# Fitting a nanobody to LYR motif-containing protein 9

How can a binder grip a largely helical surface where greasy and aromatic side chains lie among charged ones? It must cover the nonpolar patches without stranding polar groups or crowding like charges. That is the problem posed by LYR motif-containing protein 9 from Echeneis naucrates.

Target sequence, possibly a single domain: MSPLAGAQLIHTPVQLYRYLLRCCKLLPTPAMQHHYRHAIRQGYRSHSDEDDPERIQMIIQRAITDADWILDKVRMTSI

Starting nanobody: QVQLVESGGGLVQAGGSLRLSCAASGRNYEILPAGWFRQAPGKERDIVAAILSYNGSTYYADSVKGRFTISRDNAKNTVYLQMNSLKPEDTAVYYCNAKLLNRLTGGTYDSWGQGTQVTVSS

The predicted pose of the binder on its target:
Amino acid sequence: MSPLAGAQLIHTPVQLYRYLLRCCKLLPTPAMQHHYRHAIRQGYRSHSDEDDPERIQMIIQRAITDADWILDKVRMTSI
Amino acid sequence: QVQLVESGGGLVQAGGSLRLSCAASGRNYEILPAGWFRQAPGKERDIVAAILSYNGSTYYADSVKGRFTISRDNAKNTVYLQMNSLKPEDTAVYYCNAKLLNRLTGGTYDSWGQGTQVTVSS
């Protein structure tokens, strides 16, 4: 289950970027938030040339899966 | 039912190294995000390191940063934890967890391994 509402409505890179930044704000420390924000930006640079719709959707689904997973697992150590 | 299998644990002197492996059983499963967790007696299971599938980003707990390295080999469907400069406080049962993608169905599954003991003697 996604930790934030609207994950199933994410279809574009802009929608994904906003979702990932919202997930980032849920991380328990400022250091984690700064690290993940940087990782999000680097991921966008590394995929910036992708224009195949199927690959874009695959990248989006993987990014959502990663974000949901890390938030779930980090809660195990910070709560 | 797909399983994660940890290996590489054991007894090592302080300052030594170990490499843990976490492999997914089954040829139709892909490891997406994955992480190593550890639990010492009487303590909660804590995250040690994680690696993401989207961009390969890694995360490390402060207590292991600079000493431990998480990596993956997608061809072998395996995630590794290289543990260097081991200390007695690293003694714990180490578990891997991952979200696994079934390539045939598209379904994803959260899976834990059974754990592997790491003991660091002074």

All structures and outcomes are computed by comparing predicted interfaces, and none is measured. Numbering is sequential along each chain, without an antibody scheme. Mutations are always in the binder, and each candidate is built from and compared with the best design so far.

## p.Tyr54Pro + p.Asn97His + p.Ala98Thr + p.Lys99Leu

Binder Tyr54 lies among target Gly43, His47, Ile59 and Ala63, its backbone hydrogen-bonding to His47 and Asp66, while the other three touch target Trp69. What follows when all four change?

The candidate is a far poorer predicted binder, with no reliable placement. Proline lacks both an aromatic ring and a backbone NH, which may contribute.

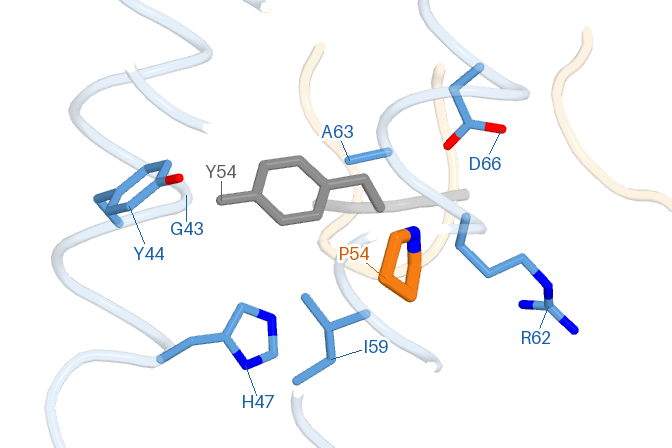
p.Tyr54Pro near target Gly43, His47 and Asp66, with the old side chain gray, the new one orange and target residues blue. Each close-up shows one of several predicted models, with close polar atoms joined by dashes; the text follows the consensus of the predictions, so the two can differ.

## p.Gly35Asn + p.Leu52Met + p.Ser53Val

Binder Gly35 grazes target Trp69, Leu52 rests on target Tyr36 and Asp66, and Ser53 hydrogen-bonds to that aspartate. How do their replacements fare?

They are expected to hurt badly, and the docking becomes uncertain. Position 35 may lack room for a side chain.

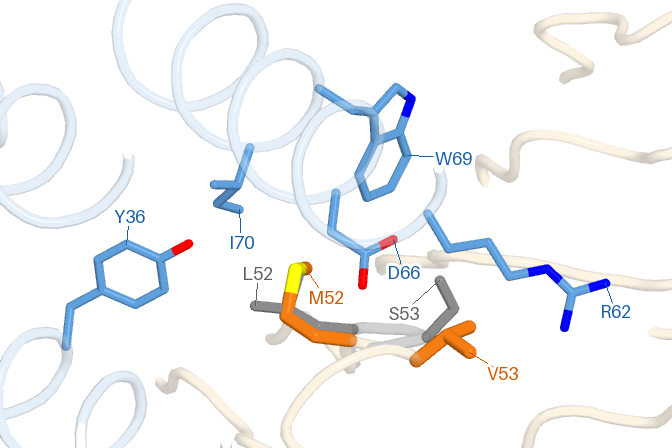
p.Leu52Met + p.Ser53Val beside target Tyr36 and Asp66.

## p.Ser53Gly + p.Asn55Asp + p.Ser57Leu + p.Asn97Glu

Binder Ser53, Asn55 and Asn97 hydrogen-bond to target Asp66, Ala39 and Trp69 respectively, and Ser57 brushes Ala39. What does this set do?

A weaker binder is expected. Binder Leu57 gains packing and Glu97 pairs with target Lys73, while Asp55 sits near the like-charged target Asp66. Lost hydrogen bonds, including those to target Trp69 and His47, may outweigh the gains.

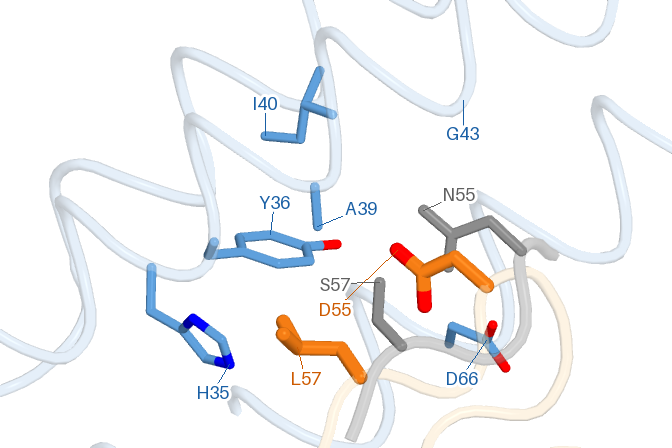
p.Asn55Asp + p.Ser57Leu near target His35, Ala39 and Asp66.

## p.Tyr54Phe + p.Asn55Asp + p.Tyr59Trp

Binder Tyr54 and Asn55 both cover target Gly43, and Tyr59 touches target Met32. What comes of changing them?

This is a better predicted binder and becomes the best design so far. Phe54 adds target Tyr44, Trp59 adds target His35, and Asp55 loses the hydrogen bond to target Ala39. Broader aromatic packing plausibly explains the gain, though no mutation is tested alone.

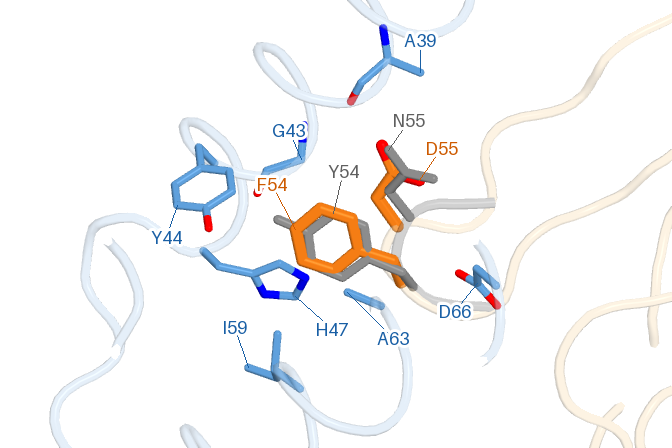
p.Tyr54Phe + p.Asn55Asp near target Gly43, Tyr44 and His47.

## p.Gly35Ala + p.Asn97Tyr + p.Asp110Glu

Binder Gly35 and Asn97 meet target Trp69, and Asp110 forms a salt bridge with target Lys73. What happens when each grows?

A much weaker binder is expected, and no dependable complex emerges. Crowding around target Trp69 is one possible cause.

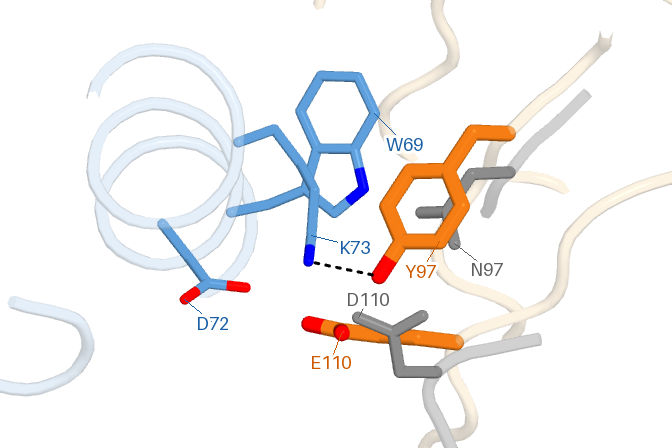
p.Asn97Tyr + p.Asp110Glu beside target Trp69, Asp72 and Lys73.

## p.Ser53Arg + p.Asp55Tyr + p.Thr58Leu + p.Asn97Ser

Binder Ser53, Thr58 and Asn97 hydrogen-bond to target Asp66, His35 and Trp69 respectively, while Asp55 touches target Gly43. How does swapping them turn out?

The mutations are expected to hurt greatly. Tyr55 finds target Ala39 and Ile40, but the bonds to His35 and Trp69 vanish, and Arg53 approaches the positive target Arg62. Lost bonds and repulsion probably both contribute.

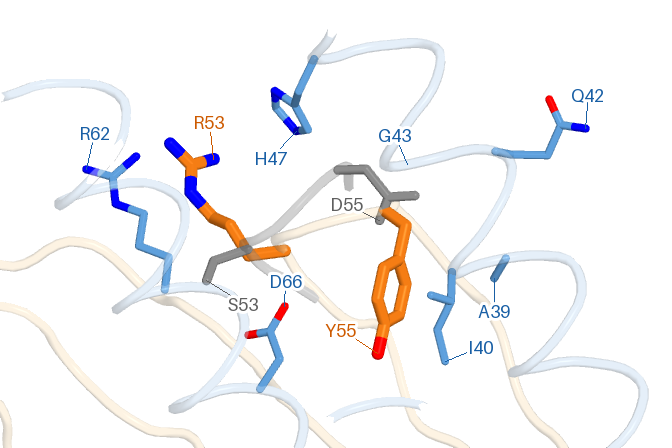
p.Asp55Tyr + p.Ser53Arg near target Ala39, Ile40 and Arg62.

## p.Leu52Ser + p.Phe54Tyr + p.Trp59Leu

Binder Leu52 touches target Tyr36, Asp66 and Ile70, Phe54 reaches target Tyr44, and Trp59 covers target Met32 and His35. What do less hydrophobic or smaller residues bring?

They make a poorer predicted binder. Tyr54 hydrogen-bonds to the backbone of target Gly43 but leaves Tyr44, Ser52 keeps only target Asp66, and Leu59 only target Met32. Thinner packing is the likely cost.

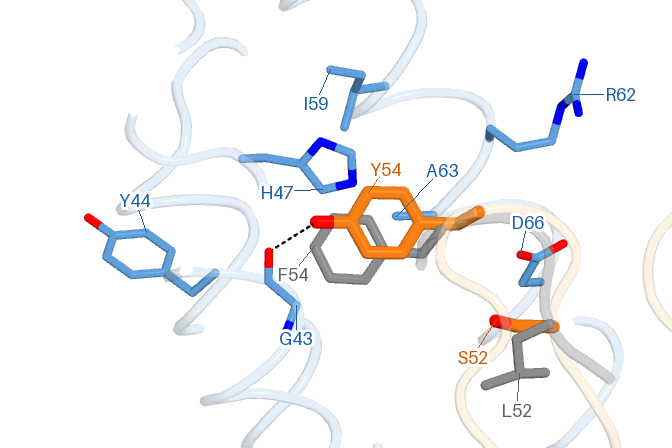
p.Phe54Tyr + p.Leu52Ser near target Gly43, Tyr44 and Asp66.

## p.Ala34Ile + p.Asn97Phe + p.Lys99Tyr

Binder Ala34 skims target Trp69, Asn97 hydrogen-bonds to it, and Lys99 lies against it. How does extra bulk work here?

It is expected to hurt. Both new rings touch target Trp69 and Tyr99 hydrogen-bonds to target Asp68, but the nanobody shifts. Its Phe37 loses target Trp69 and Lys73, suggesting that the additions displace existing packing.

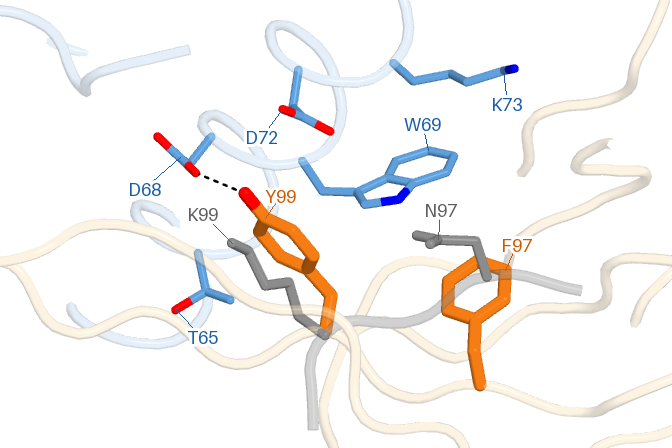
p.Lys99Tyr + p.Asn97Phe beside target Asp68 and Trp69.

## p.Pro33Ile + p.Ser53Tyr + p.Ala98Met

Binder Pro33 nestles against target Thr65, Asp66 and Trp69, Ser53 bonds to Asp66, and Ala98 grazes Trp69. What results from enlarging them?

The candidate is expected to be a far weaker binder and has no credible placement. Proline's compact, rigid ring may be hard to replace.

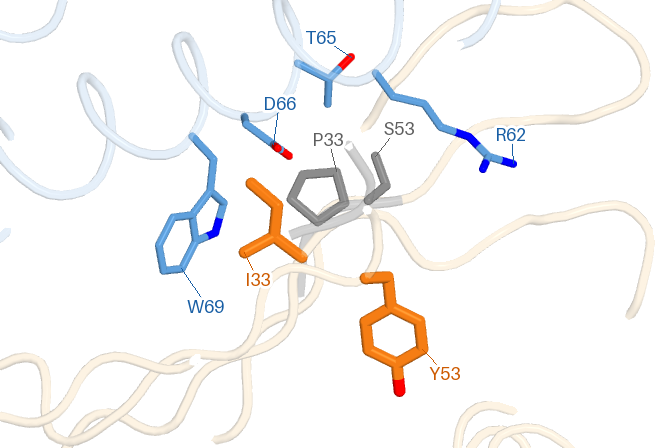
p.Pro33Ile + p.Ser53Tyr near target Thr65, Asp66 and Trp69.

## p.Pro33Asp + p.Leu52Phe + p.Ser53Tyr + p.Trp59Val

Binder Pro33, Leu52 and Ser53 surround target Asp66, while Trp59 covers target Met32 and His35. Where does this combination lead?

It gives a much poorer predicted binder whose position is unresolved. An acid beside target Asp66 could be repelled, though any of the four might be responsible.

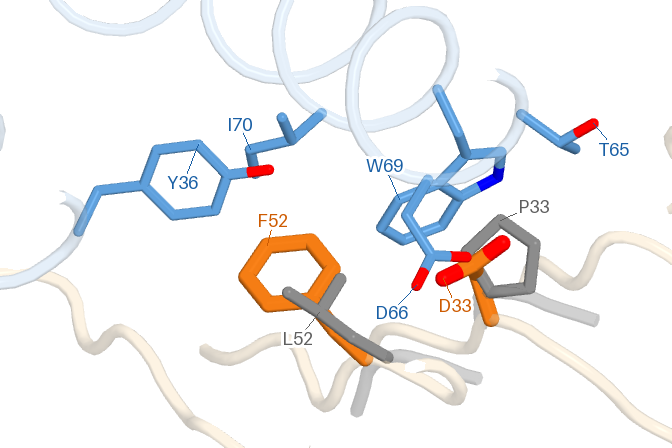
p.Leu52Phe + p.Pro33Asp near target Tyr36, Asp66 and Trp69.

## p.Pro33His + p.Ser53Tyr + p.Trp59Lys + p.Lys99Leu

Binder Pro33 and Lys99 share target Thr65 and Trp69, Ser53 bonds to target Asp66, and Trp59 meets target Met32. What effect do these replacements have?

They are expected to hurt severely, leaving no trustworthy contacts to interpret. Pro33 again disappears as Tyr53 arrives, so their effects cannot be separated.

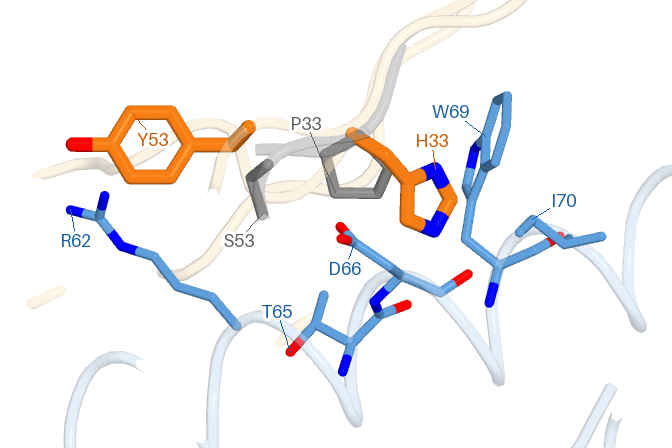
p.Pro33His + p.Ser53Tyr laid onto the earlier design's pose, near target Asp66 and Trp69.

## p.Ser53Lys + p.Thr58Ser + p.Asn102Ser + p.Arg103Lys

Binder Ser53 and Thr58 hydrogen-bond to target Asp66 and His35 respectively, while Asn102 and Arg103 have no lasting partners. What changes with this group?

The mutations are expected to help, and the candidate becomes the best design so far. Lys53 packs against target Arg62, and the backbone bonds to Asp66 and His35 survive, so the serine hydroxyl at 53 appears dispensable. Binder Leu52 trades target Ile70 for Trp69. These contacts do not clearly explain the gain.

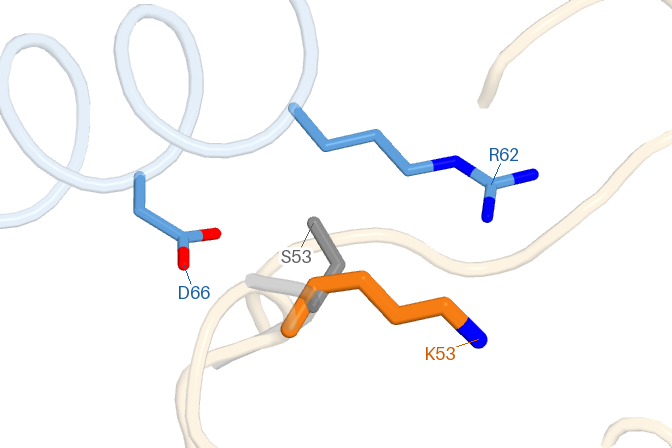
p.Ser53Lys beside target Arg62 and Asp66.

## p.Leu32Met + p.Leu52Val + p.Asp110Glu

Binder Leu32 touches target Thr65, Leu52 spans target Tyr36, Asp66 and Trp69, and Asp110 pairs with target Lys73. How much do conservative swaps matter?

Here they are expected to hurt considerably. Met32 adds target Arg62 and Glu110 keeps the salt bridge, but Val52 exchanges both aromatic partners for target Ile70. Valine may be too short.

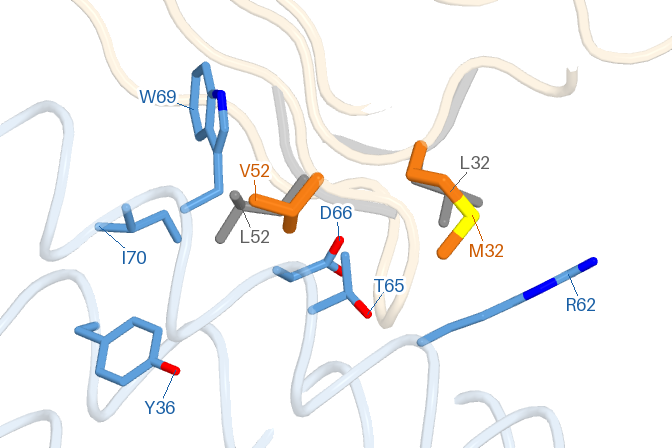
p.Leu52Val + p.Leu32Met near target Tyr36, Arg62 and Trp69.

## p.Leu52Trp + p.Phe54Trp

Binder Leu52 touches target Tyr36 and Trp69, and Phe54 sits among target Gly43, Tyr44, His47, Ile59 and Ala63. How do tryptophans compare?

The pair makes a poorer predicted binder. Trp54 reaches target Leu16, and Trp52 gains target His35 and Ile70 but loses Trp69. Fit seems to matter more than size.

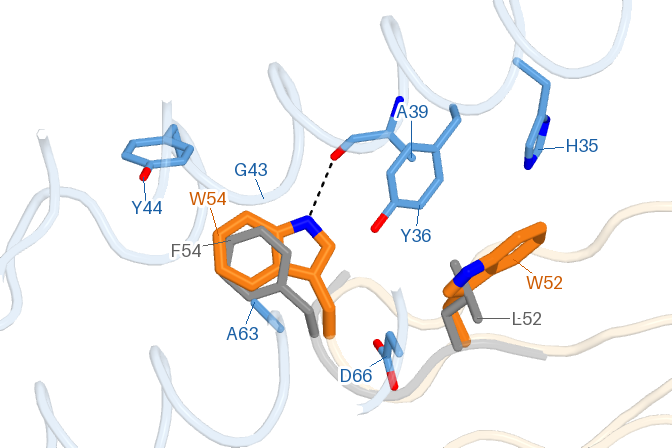
p.Phe54Trp + p.Leu52Trp near target His35, Tyr36 and Tyr44.

## p.Glu30Asn + p.Gly35Val + p.Ala50Leu

Binder Glu30 forms a salt bridge with target Arg62, while Gly35 and Ala50 border target Trp69. What happens with one charge removed and two residues enlarged?

A far weaker binder is expected, with no convincing docking. Crowding of the target's indole ring and loss of the charge pair are both plausible causes.

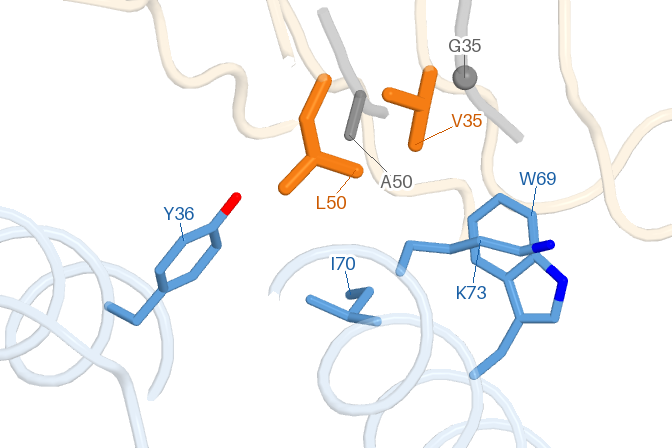
p.Ala50Leu + p.Gly35Val near target Tyr36 and Trp69.

## p.Pro33Val + p.Ala34Gly + p.Gly35Arg + p.Leu52Trp

All four original binder residues touch target Trp69, Ala34 and Gly35 only faintly. What does reshaping this patch do?

It is expected to hurt heavily, and the complex cannot be modelled reliably. Trp52 still docks in an earlier candidate, which points toward the changes at binder positions 33 to 35.

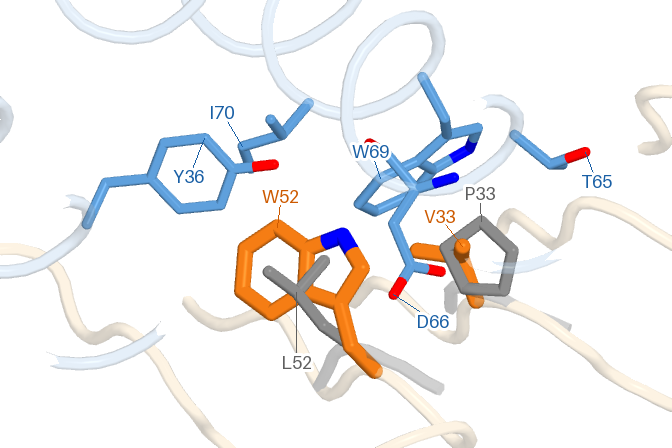
p.Leu52Trp + p.Pro33Val laid onto the earlier design's pose, near target Tyr36 and Trp69.

## p.Leu52Val + p.Lys53Arg + p.Asp110Asn

Binder Leu52 meets target Tyr36 and Trp69, Lys53 lies along target Arg62, and Asp110 pairs with target Lys73. How does this trio perform?

It is a much poorer predicted binder. Asn110 hydrogen-bonds to target Lys73, but Val52 again loses both rings and Arg53 brings its charge near target Arg62. Binder Ser58 also releases target His35. Poorer packing and repulsion are the likely causes.

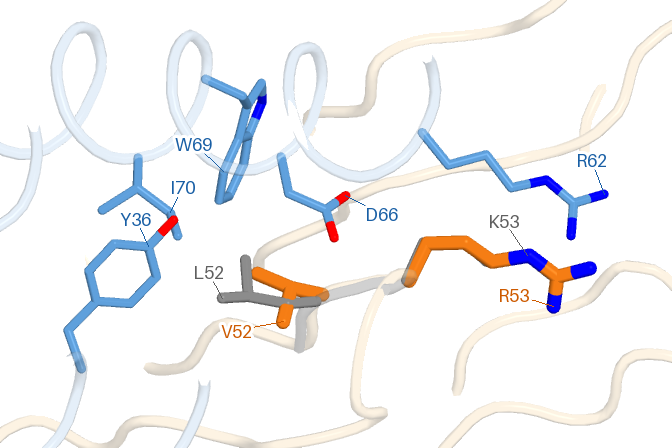
p.Leu52Val + p.Lys53Arg near target Tyr36, Arg62 and Trp69.

## p.Gly107Glu + p.Asp110Pro

Binder Gly107 has no lasting partner, and Asp110 pairs with target Lys73 while lying near the like-charged target Asp72. What follows from altering both?

The candidate is expected to be a much stronger binder and is carried forward. Neither new residue holds a target contact, but binder Trp59 gains target Leu27 and Ile70, and the backbone of binder Gly106 hydrogen-bonds to target Gln61. A reshaped CDR3 loop or relief from repulsion might explain this, though neither mutation is isolated.

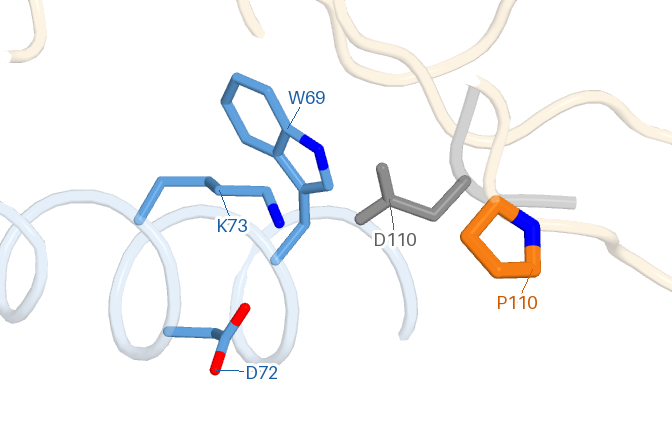
p.Asp110Pro near target Trp69, Asp72 and Lys73.

## What does this target want from a binder?

The best design overall has a confidently modelled interface and is a far better predicted binder than the start: QVQLVESGGGLVQAGGSLRLSCAASGRNYEILPAGWFRQAPGKERDIVAAILKFDGSSWYADSVKGRFTISRDNAKNTVYLQMNSLKPEDTAVYYCNAKLLSKLTGETYPSWGQGTQVTVSS

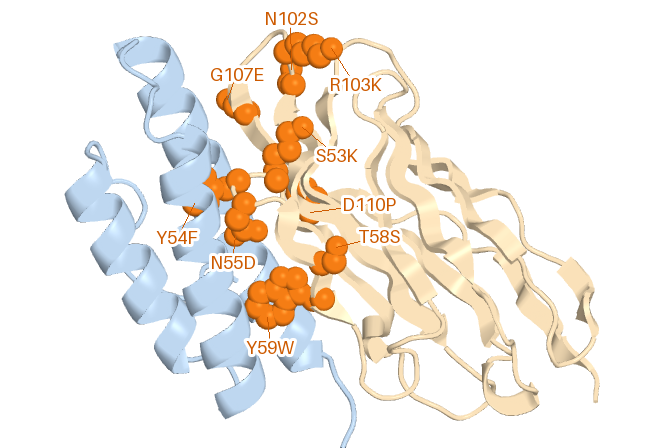
The final complex, with the target pale blue, the binder pale orange and side chains that differ from the start as orange spheres.

The predictions favor a close fit around target Trp69, with binder Pro33, Phe37, Ala50, Leu52 and Lys99 packing against it and Asn97 supplying a hydrogen bond. They favor aromatic rings at binder positions 54 and 59: phenylalanine among target Gly43, Tyr44, His47, Ile59 and Ala63, and tryptophan across target Leu27, Met32, His35, Tyr36 and Ile70.

The favored design also keeps backbone bonds from binder positions 53 and 54 to target Asp66 and from 58 to target His35, along with the salt bridge between binder Glu30 and target Arg62. The salt bridge to target Lys73 appears dispensable.

The predictions argue against replacing binder Pro33, Gly35, Leu52 or Asn97, and against arginine or tyrosine at 53. Because these mutations always come in groups, each warning rests on a recurring pattern, without a test of the single residue.